The target is a type II toxin-antitoxin system RelE/ParE family toxin from Alphaproteobacteria.

Target sequence: MPLEILRSPAAEADLFDIWAFIAEDSVSAADRHLRRLMEVLHTLAAAPAMGRERGELAPGLRSFPVGNYALYYRIEGNSLILVRALNAARQAEPDLFID

Starting minibinder: MKEEEEEKRAEERAEKAVALLERLIRKGASLEDISSALDFLLSRLESSNSIEAYLALLEIFEEWLKKR

None of these binders has been made or tested, so every structure and binding effect is a computed prediction.

The first variant is R44G, in helix 2 of the binder. Arg44 forms a salt bridge with target Glu12 and rests on target Phe16, though it lies near the like-charged target Arg7. The substitution is predicted to be affinity-reducing, and the starting design remains the current lead. Gly44 keeps no steady contact, and glycine may also loosen the helix.

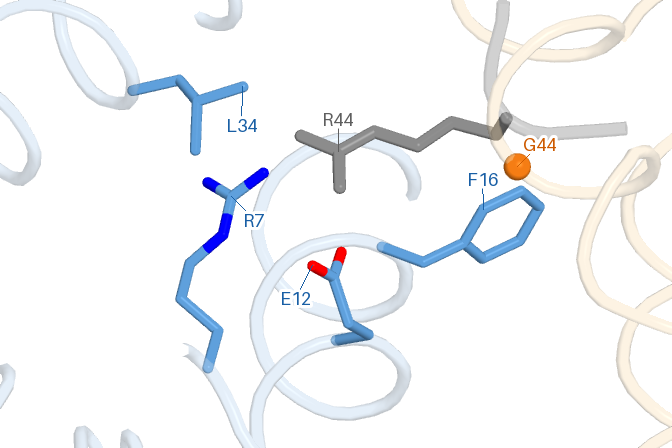
R44G near target Arg7, Glu12, Phe16 and Leu34, with the old side chain in gray, the new in orange and target residues in blue, as in all close-ups. The close-ups each come from a single predicted structure, whose polar contacts are dashed; the discussion ignores those that don't recur across predictions.

R9Q and A37F come together. Binder Arg9, in helix 1, touches target Ala10, and binder Ala37, in helix 2, sits against target Trp19 and Val27. This binder is a far weaker predicted hit than the current lead. It cannot be placed reliably on the target. A phenyl ring may overfill the space at position 37, but neither substitution is isolated.

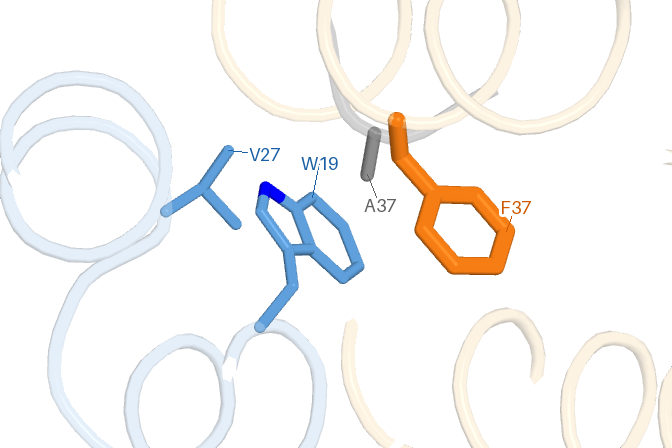
A37F with target Trp19 and Val27.

L20H changes a helix 1 leucine that lies against target Trp19, Ala20 and Glu24. The expectation is that it greatly weakens binding. No dependable binding mode emerges, plausibly because a polar, flat imidazole is a poor match for a largely nonpolar patch.

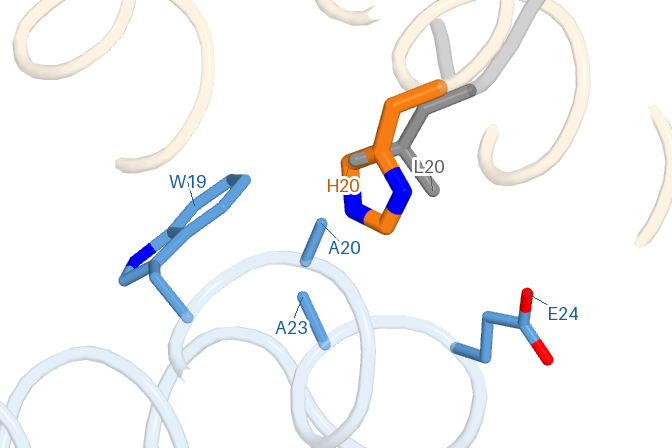
L20H with target Trp19, Ala20, Ala23 and Glu24.

A37K replaces only the binder alanine facing target Trp19 and Val27. In this variant, predicted recognition of the target is much poorer than in the current lead. The position of the binder becomes uncertain. As with A37F, a large side chain probably lacks room, and lysine would also bring a charge between hydrophobic groups.

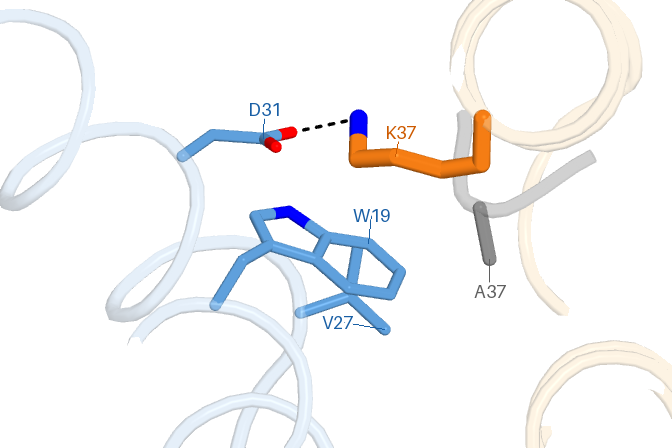
A37K with target Trp19, Val27 and Asp31.

R13A and K27N both fall in helix 1. Binder Arg13 leans on target Phe16, while binder Lys27 forms a salt bridge with target Glu24 and a hydrogen bond to its backbone. The pair is predicted to be strongly affinity-reducing, and gives no trustworthy complex. The shorter side chains may be unable to reach their partners, though either loss could dominate.

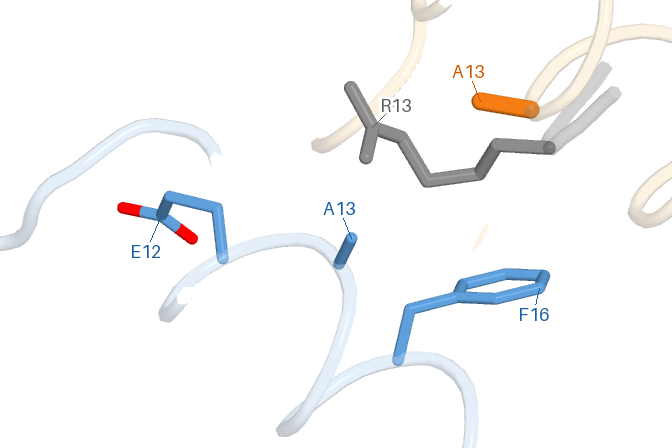
R13A with target Glu12, Ala13 and Phe16.

E12R and A29T alter binder Glu12, in helix 1, and binder Ala29, in a loop, neither of which has a steady target contact. The resulting binder is a stronger predicted hit and becomes the current lead, with both substitutions carried forward. The new residues also stay off the target, although binder Arg9 gains contact with target Pro9. Any benefit is presumably indirect, perhaps through charge or helix positioning, and cannot be assigned to either substitution.

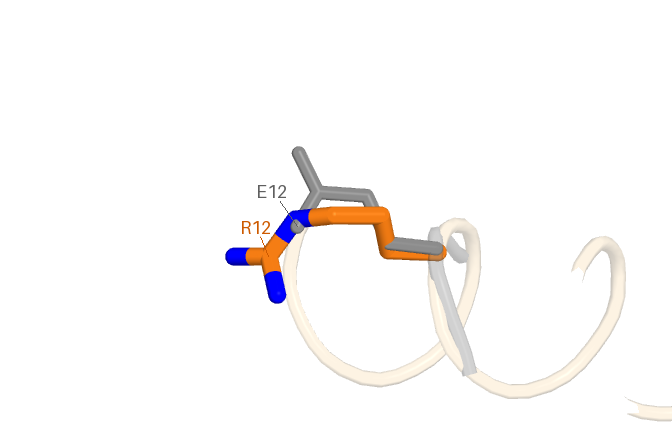
E12R, with no target residue close enough to draw.

R9V is paired with S36I. Binder Arg9 now touches target Pro9 and Ala10, and binder Ser36, in helix 2, hydrogen-bonds to target Asp31. The pair is expected to weaken binding and is dropped. Val9 loses hold of the target, and Ile36 trades the hydrogen bond for packing on target Val27. Binder Ala17 gains target Phe16, while binder Leu41 loses target Trp19. The added nonpolar contacts apparently do not repay these losses.

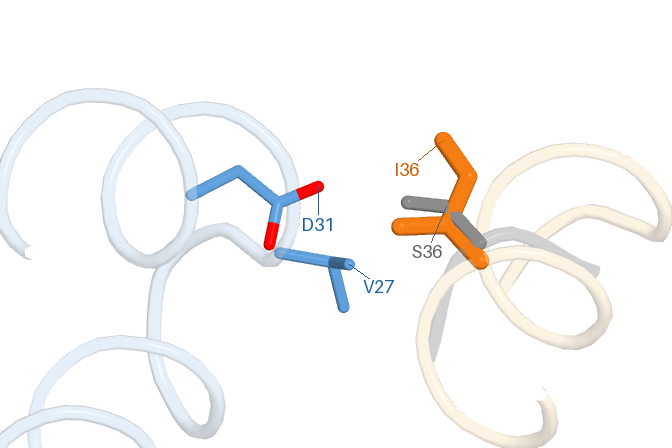
S36I with target Val27 and Asp31.

The next variant combines R9S, F40L, L41N and R44A. In the binder, Arg9 touches target Pro9 and Ala10, Phe40 and Leu41 cover target Phe16 and Trp19, and Phe40 also reaches target Leu34. Binder Arg44 meets target Glu12 and Phe16. Computed recognition is far poorer than in the current lead, with no convincing docked arrangement. Thinning the hydrophobic cover over the target's aromatic rings is a likely cause, but the substitutions cannot be separated.

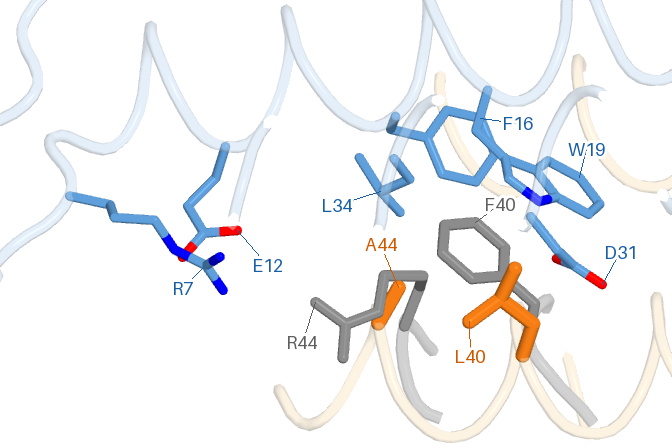
R44A and F40L, overlaid on the current lead's pose, with target Arg7, Glu12, Phe16, Trp19, Asp31 and Leu34.

K16R changes a helix 1 lysine that lies on target Phe16 and forms a salt bridge with target Asp17. The prediction classes it as affinity-reducing. Arg16 keeps both interactions, binder Leu24 gains packing on target Val27, and binder Arg9 loses target Pro9. These small shifts do not clearly explain the result.

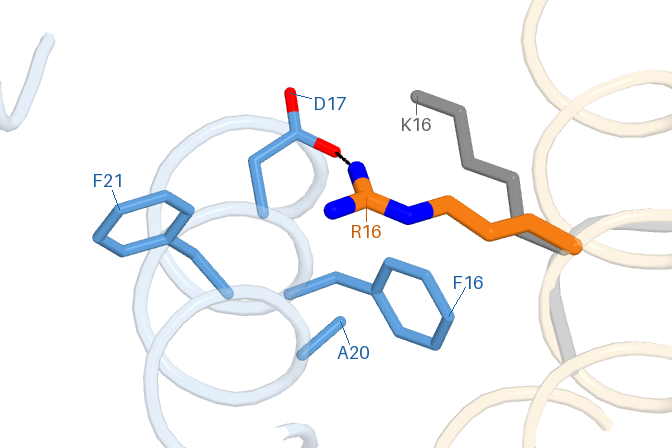
K16R with target Phe16, Asp17, Ala20 and Phe21.

D33F and F40I are both in helix 2. Binder Asp33 touches target Val27, and binder Phe40 contacts target Phe16, Trp19 and Leu34. This binder is modelled as a much weaker hit than the current lead, and its placement is unresolved. Isoleucine may fail to fill the space of the aromatic ring, or the added bulk at position 33 may interfere.

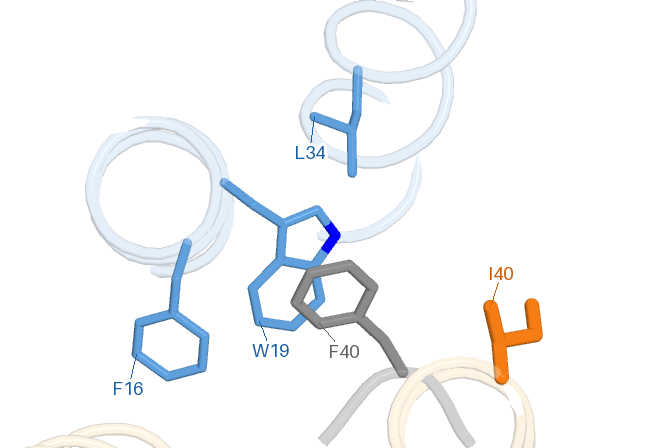
F40I, overlaid on the current lead's pose, with target Phe16, Trp19 and Leu34.

K27Y, A37R, F40Y and R44S are made together. Binder Lys27 hydrogen-bonds to the backbone of target Glu24, and binder Ala37 faces target Trp19 and Val27. Binder Phe40 sits among target Phe16, Trp19 and Leu34, and binder Arg44 reaches target Glu12 and Phe16. The set is expected to weaken binding severely, and no reliable complex is found. Arg37 is a suspect because lysine alone there has a similar effect, but the others may contribute.

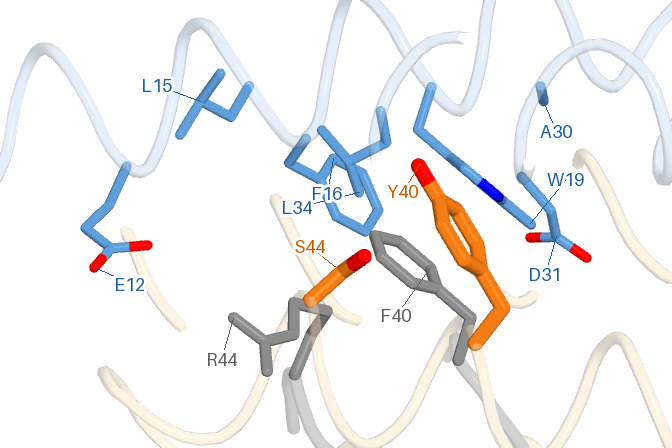
F40Y and R44S, overlaid on the current lead's pose, with target Glu12, Leu15, Phe16, Trp19, Ala30, Asp31 and Leu34.

Another variant carries L20K, K27D, A37L and L41I. Binder Leu20, Ala37 and Leu41 surround target Trp19, and binder Lys27 bonds to the backbone of target Glu24. Predicted recognition falls far below that of the current lead, and the binder has no well-defined placement. Possible causes include a charge on the nonpolar patch at position 20, an acid facing target Glu24, and crowding at position 37.

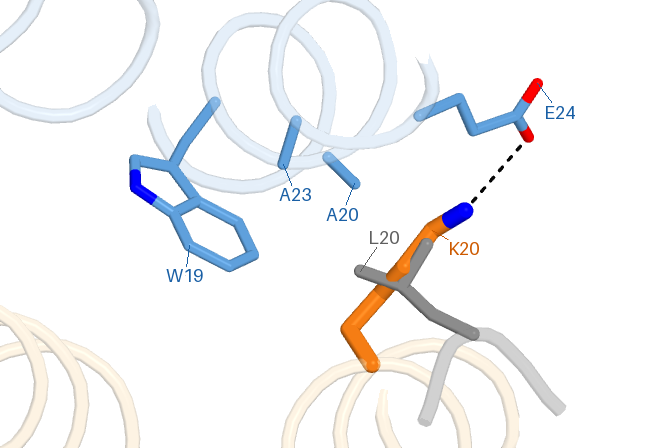
L20K with target Trp19, Ala20, Ala23 and Glu24.

R13H, L20I, R23K and S36R follow. Binder Arg13 touches target Phe16, and binder Leu20 touches target Trp19, Ala20 and Glu24. Binder Arg23 packs and forms a salt bridge with target Glu24, while binder Ser36 hydrogen-bonds to target Asp31. The combination is computed to be strongly affinity-reducing. His13 touches target Ala13 and Phe16, Ile20 lies on target Phe16 and Ala20, and Lys23 keeps only the salt bridge. Arg36 merely grazes target Val27 and Asp31. Binder Leu24 gains target Val27, and binder Glu6 loses target Pro9. Losing the Trp19 packing and the Asp31 hydrogen bond may matter most.

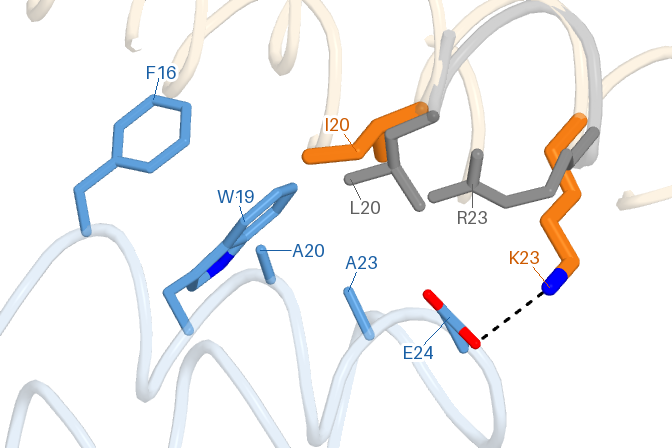
L20I and R23K with target Phe16, Trp19, Ala20, Ala23 and Glu24.

F61Y adds a hydroxyl to a helix 3 phenylalanine that has no steady target contact. The binder is a stronger predicted hit and becomes the current lead. Tyr61 makes no steady contact either, so the interface does not explain the gain, which may arise within the binder's own fold.

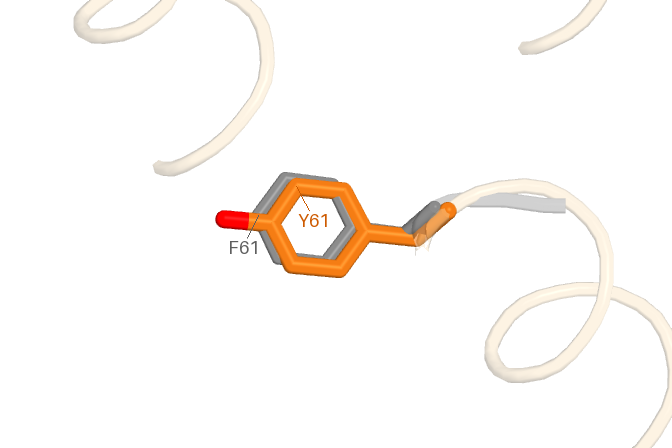
F61Y, with no target residue close enough to draw.

L41F changes the helix 2 leucine that rests on target Phe16 and Trp19. The expectation is that it weakens binding sharply. Phe41 touches the same residues, but binder Ala37 loses target Val27. The larger, more rigid side chain may prop helix 2 away from the target.

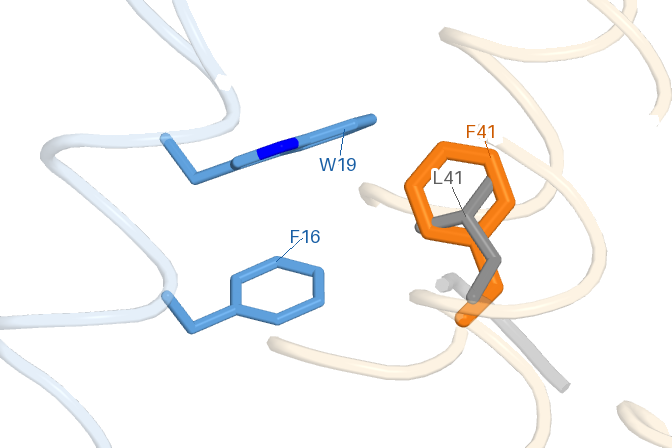
L41F with target Phe16 and Trp19.

A14G, K16V, R44S and R68Q are introduced together. Binder Ala14, in helix 1, and the terminal Arg68 have no steady target contacts. Binder Lys16 and Arg44 both touch target Phe16, and form salt bridges with target Asp17 and Glu12 respectively. Predicted recognition improves, and this variant becomes the current lead with all its substitutions.

Gly14 and Gln68 stay off the target, Val16 retains packing on target Phe16, and Ser44 only brushes it. Both old salt bridges disappear, as does the proximity to target Arg7. Binder Arg9 leaves target Pro9 and pairs with target Asp14 and Asp17, binder Lys2 gains target Asp99, and binder Phe40 loses target Leu34. The new pairings may outweigh the old, although no single substitution can be credited. Arg44 is evidently dispensable here, so the R44G result may reflect glycine itself or a lack of compensating contacts.

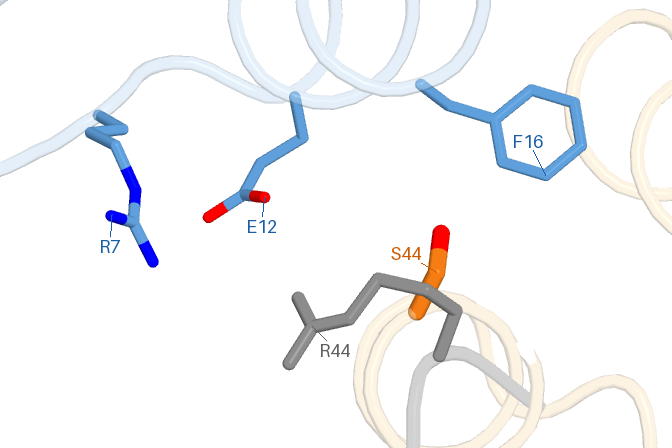
R44S with target Arg7, Glu12 and Phe16.

E46Q removes a charge from a helix 2 position with no steady target contact. It is predicted to be roughly affinity-neutral and is not kept. Gln46 also stays clear of the target, which probably explains the indifference, though binder Ser44 settles onto target Phe16.

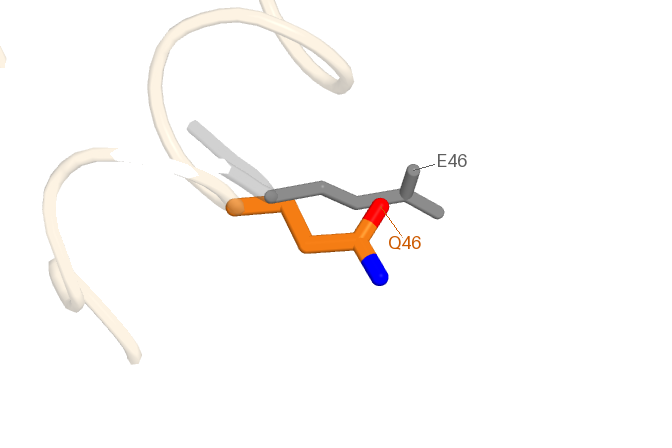
E46Q, with no target residue close enough to draw.

A17K replaces a helix 1 alanine that sits against target Phe16 in the current lead. This binder is a far weaker predicted hit, and no credible binding mode is found. A long, charged side chain probably cannot fit where a methyl group meets the ring.

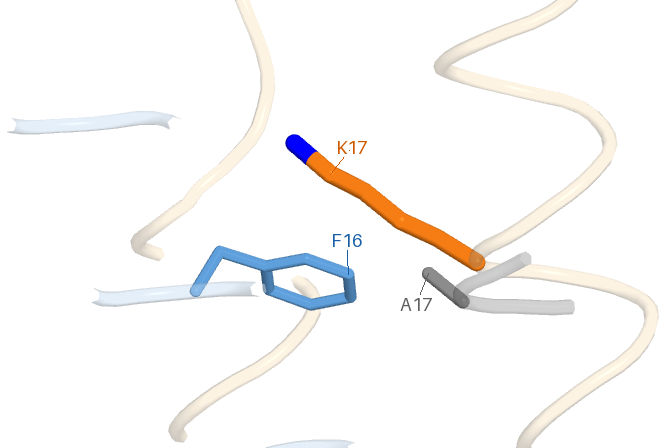
A17K with target Phe16.

K2N and R9W both alter helix 1. Binder Lys2 touches target Ile98 and Asp99 and hydrogen-bonds to the Ile98 backbone. Binder Arg9 touches target Ala13 and pairs with target Asp14 and Asp17, near the like-charged target Arg84. The pair is expected to weaken binding and is dropped. Asn2 has no steady contact, and Trp9 keeps only target Ala13. Binder Met1, Phe40 and Ser44 gain target Pro9, Leu34 and Phe16 respectively, while binder Arg13 loses target Ala13 and binder Ala17 loses target Phe16. The lost polar interactions probably outweigh the new packing.

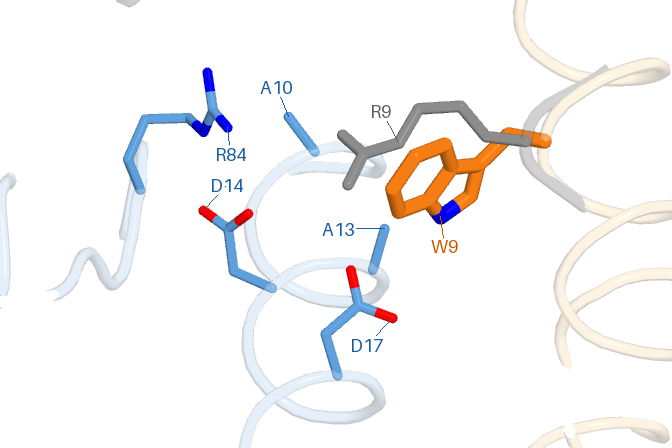
R9W with target Ala10, Ala13, Asp14, Asp17 and Arg84.

The best design overall carries E12R, A14G, K16V, A29T, R44S, F61Y and R68Q. It is predicted to bind far better than the starting design, with a confidently modelled interface.

Final sequence: MKEEEEEKRAERRGEVAVALLERLIRKGTSLEDISSALDFLLSSLESSNSIEAYLALLEIYEEWLKKQ

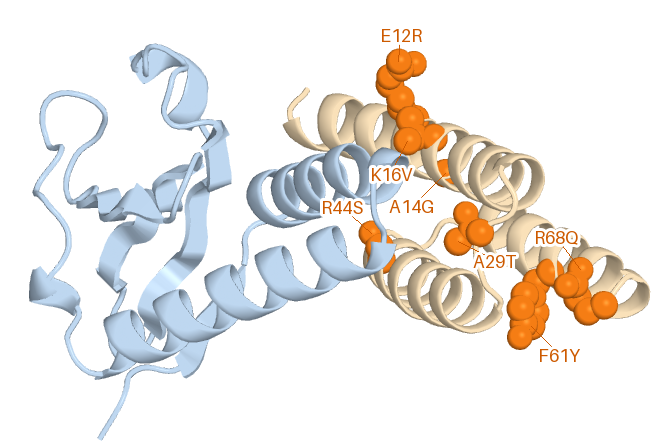
The whole final complex, with the target in pale blue, the binder in pale orange and side chains that differ from the start as orange spheres.

Against this target, the predictions favor close-fitting nonpolar cover over target Phe16, Trp19 and Val27, supplied by binder helices 1 and 2. That means leucine at binder positions 20 and 41 and alanine at 17 and 37. Phe40 also appears worth keeping, although it is only ever changed alongside other residues. Binder Arg13 and Val16 add cover on target Phe16, and binder Leu24 and Asp33 meet target Val27.

Around this core, the predictions favor basic side chains facing the target's acidic surface: binder Arg9 at target Asp14 and Asp17, binder Arg23 and Lys27 at target Glu24, and binder Lys2 at the target's C-terminal end. A small hydrogen-bond donor at binder position 36 suits target Asp31. These preferences rest on combined substitutions and are less certain. The starting salt bridges from binder positions 16 and 44 are not required, and positions off the interface can still help.

The predictions disfavor long or charged side chains at binder positions 17 and 37, polar ones at 20, a phenyl ring at 41 and glycine at 44.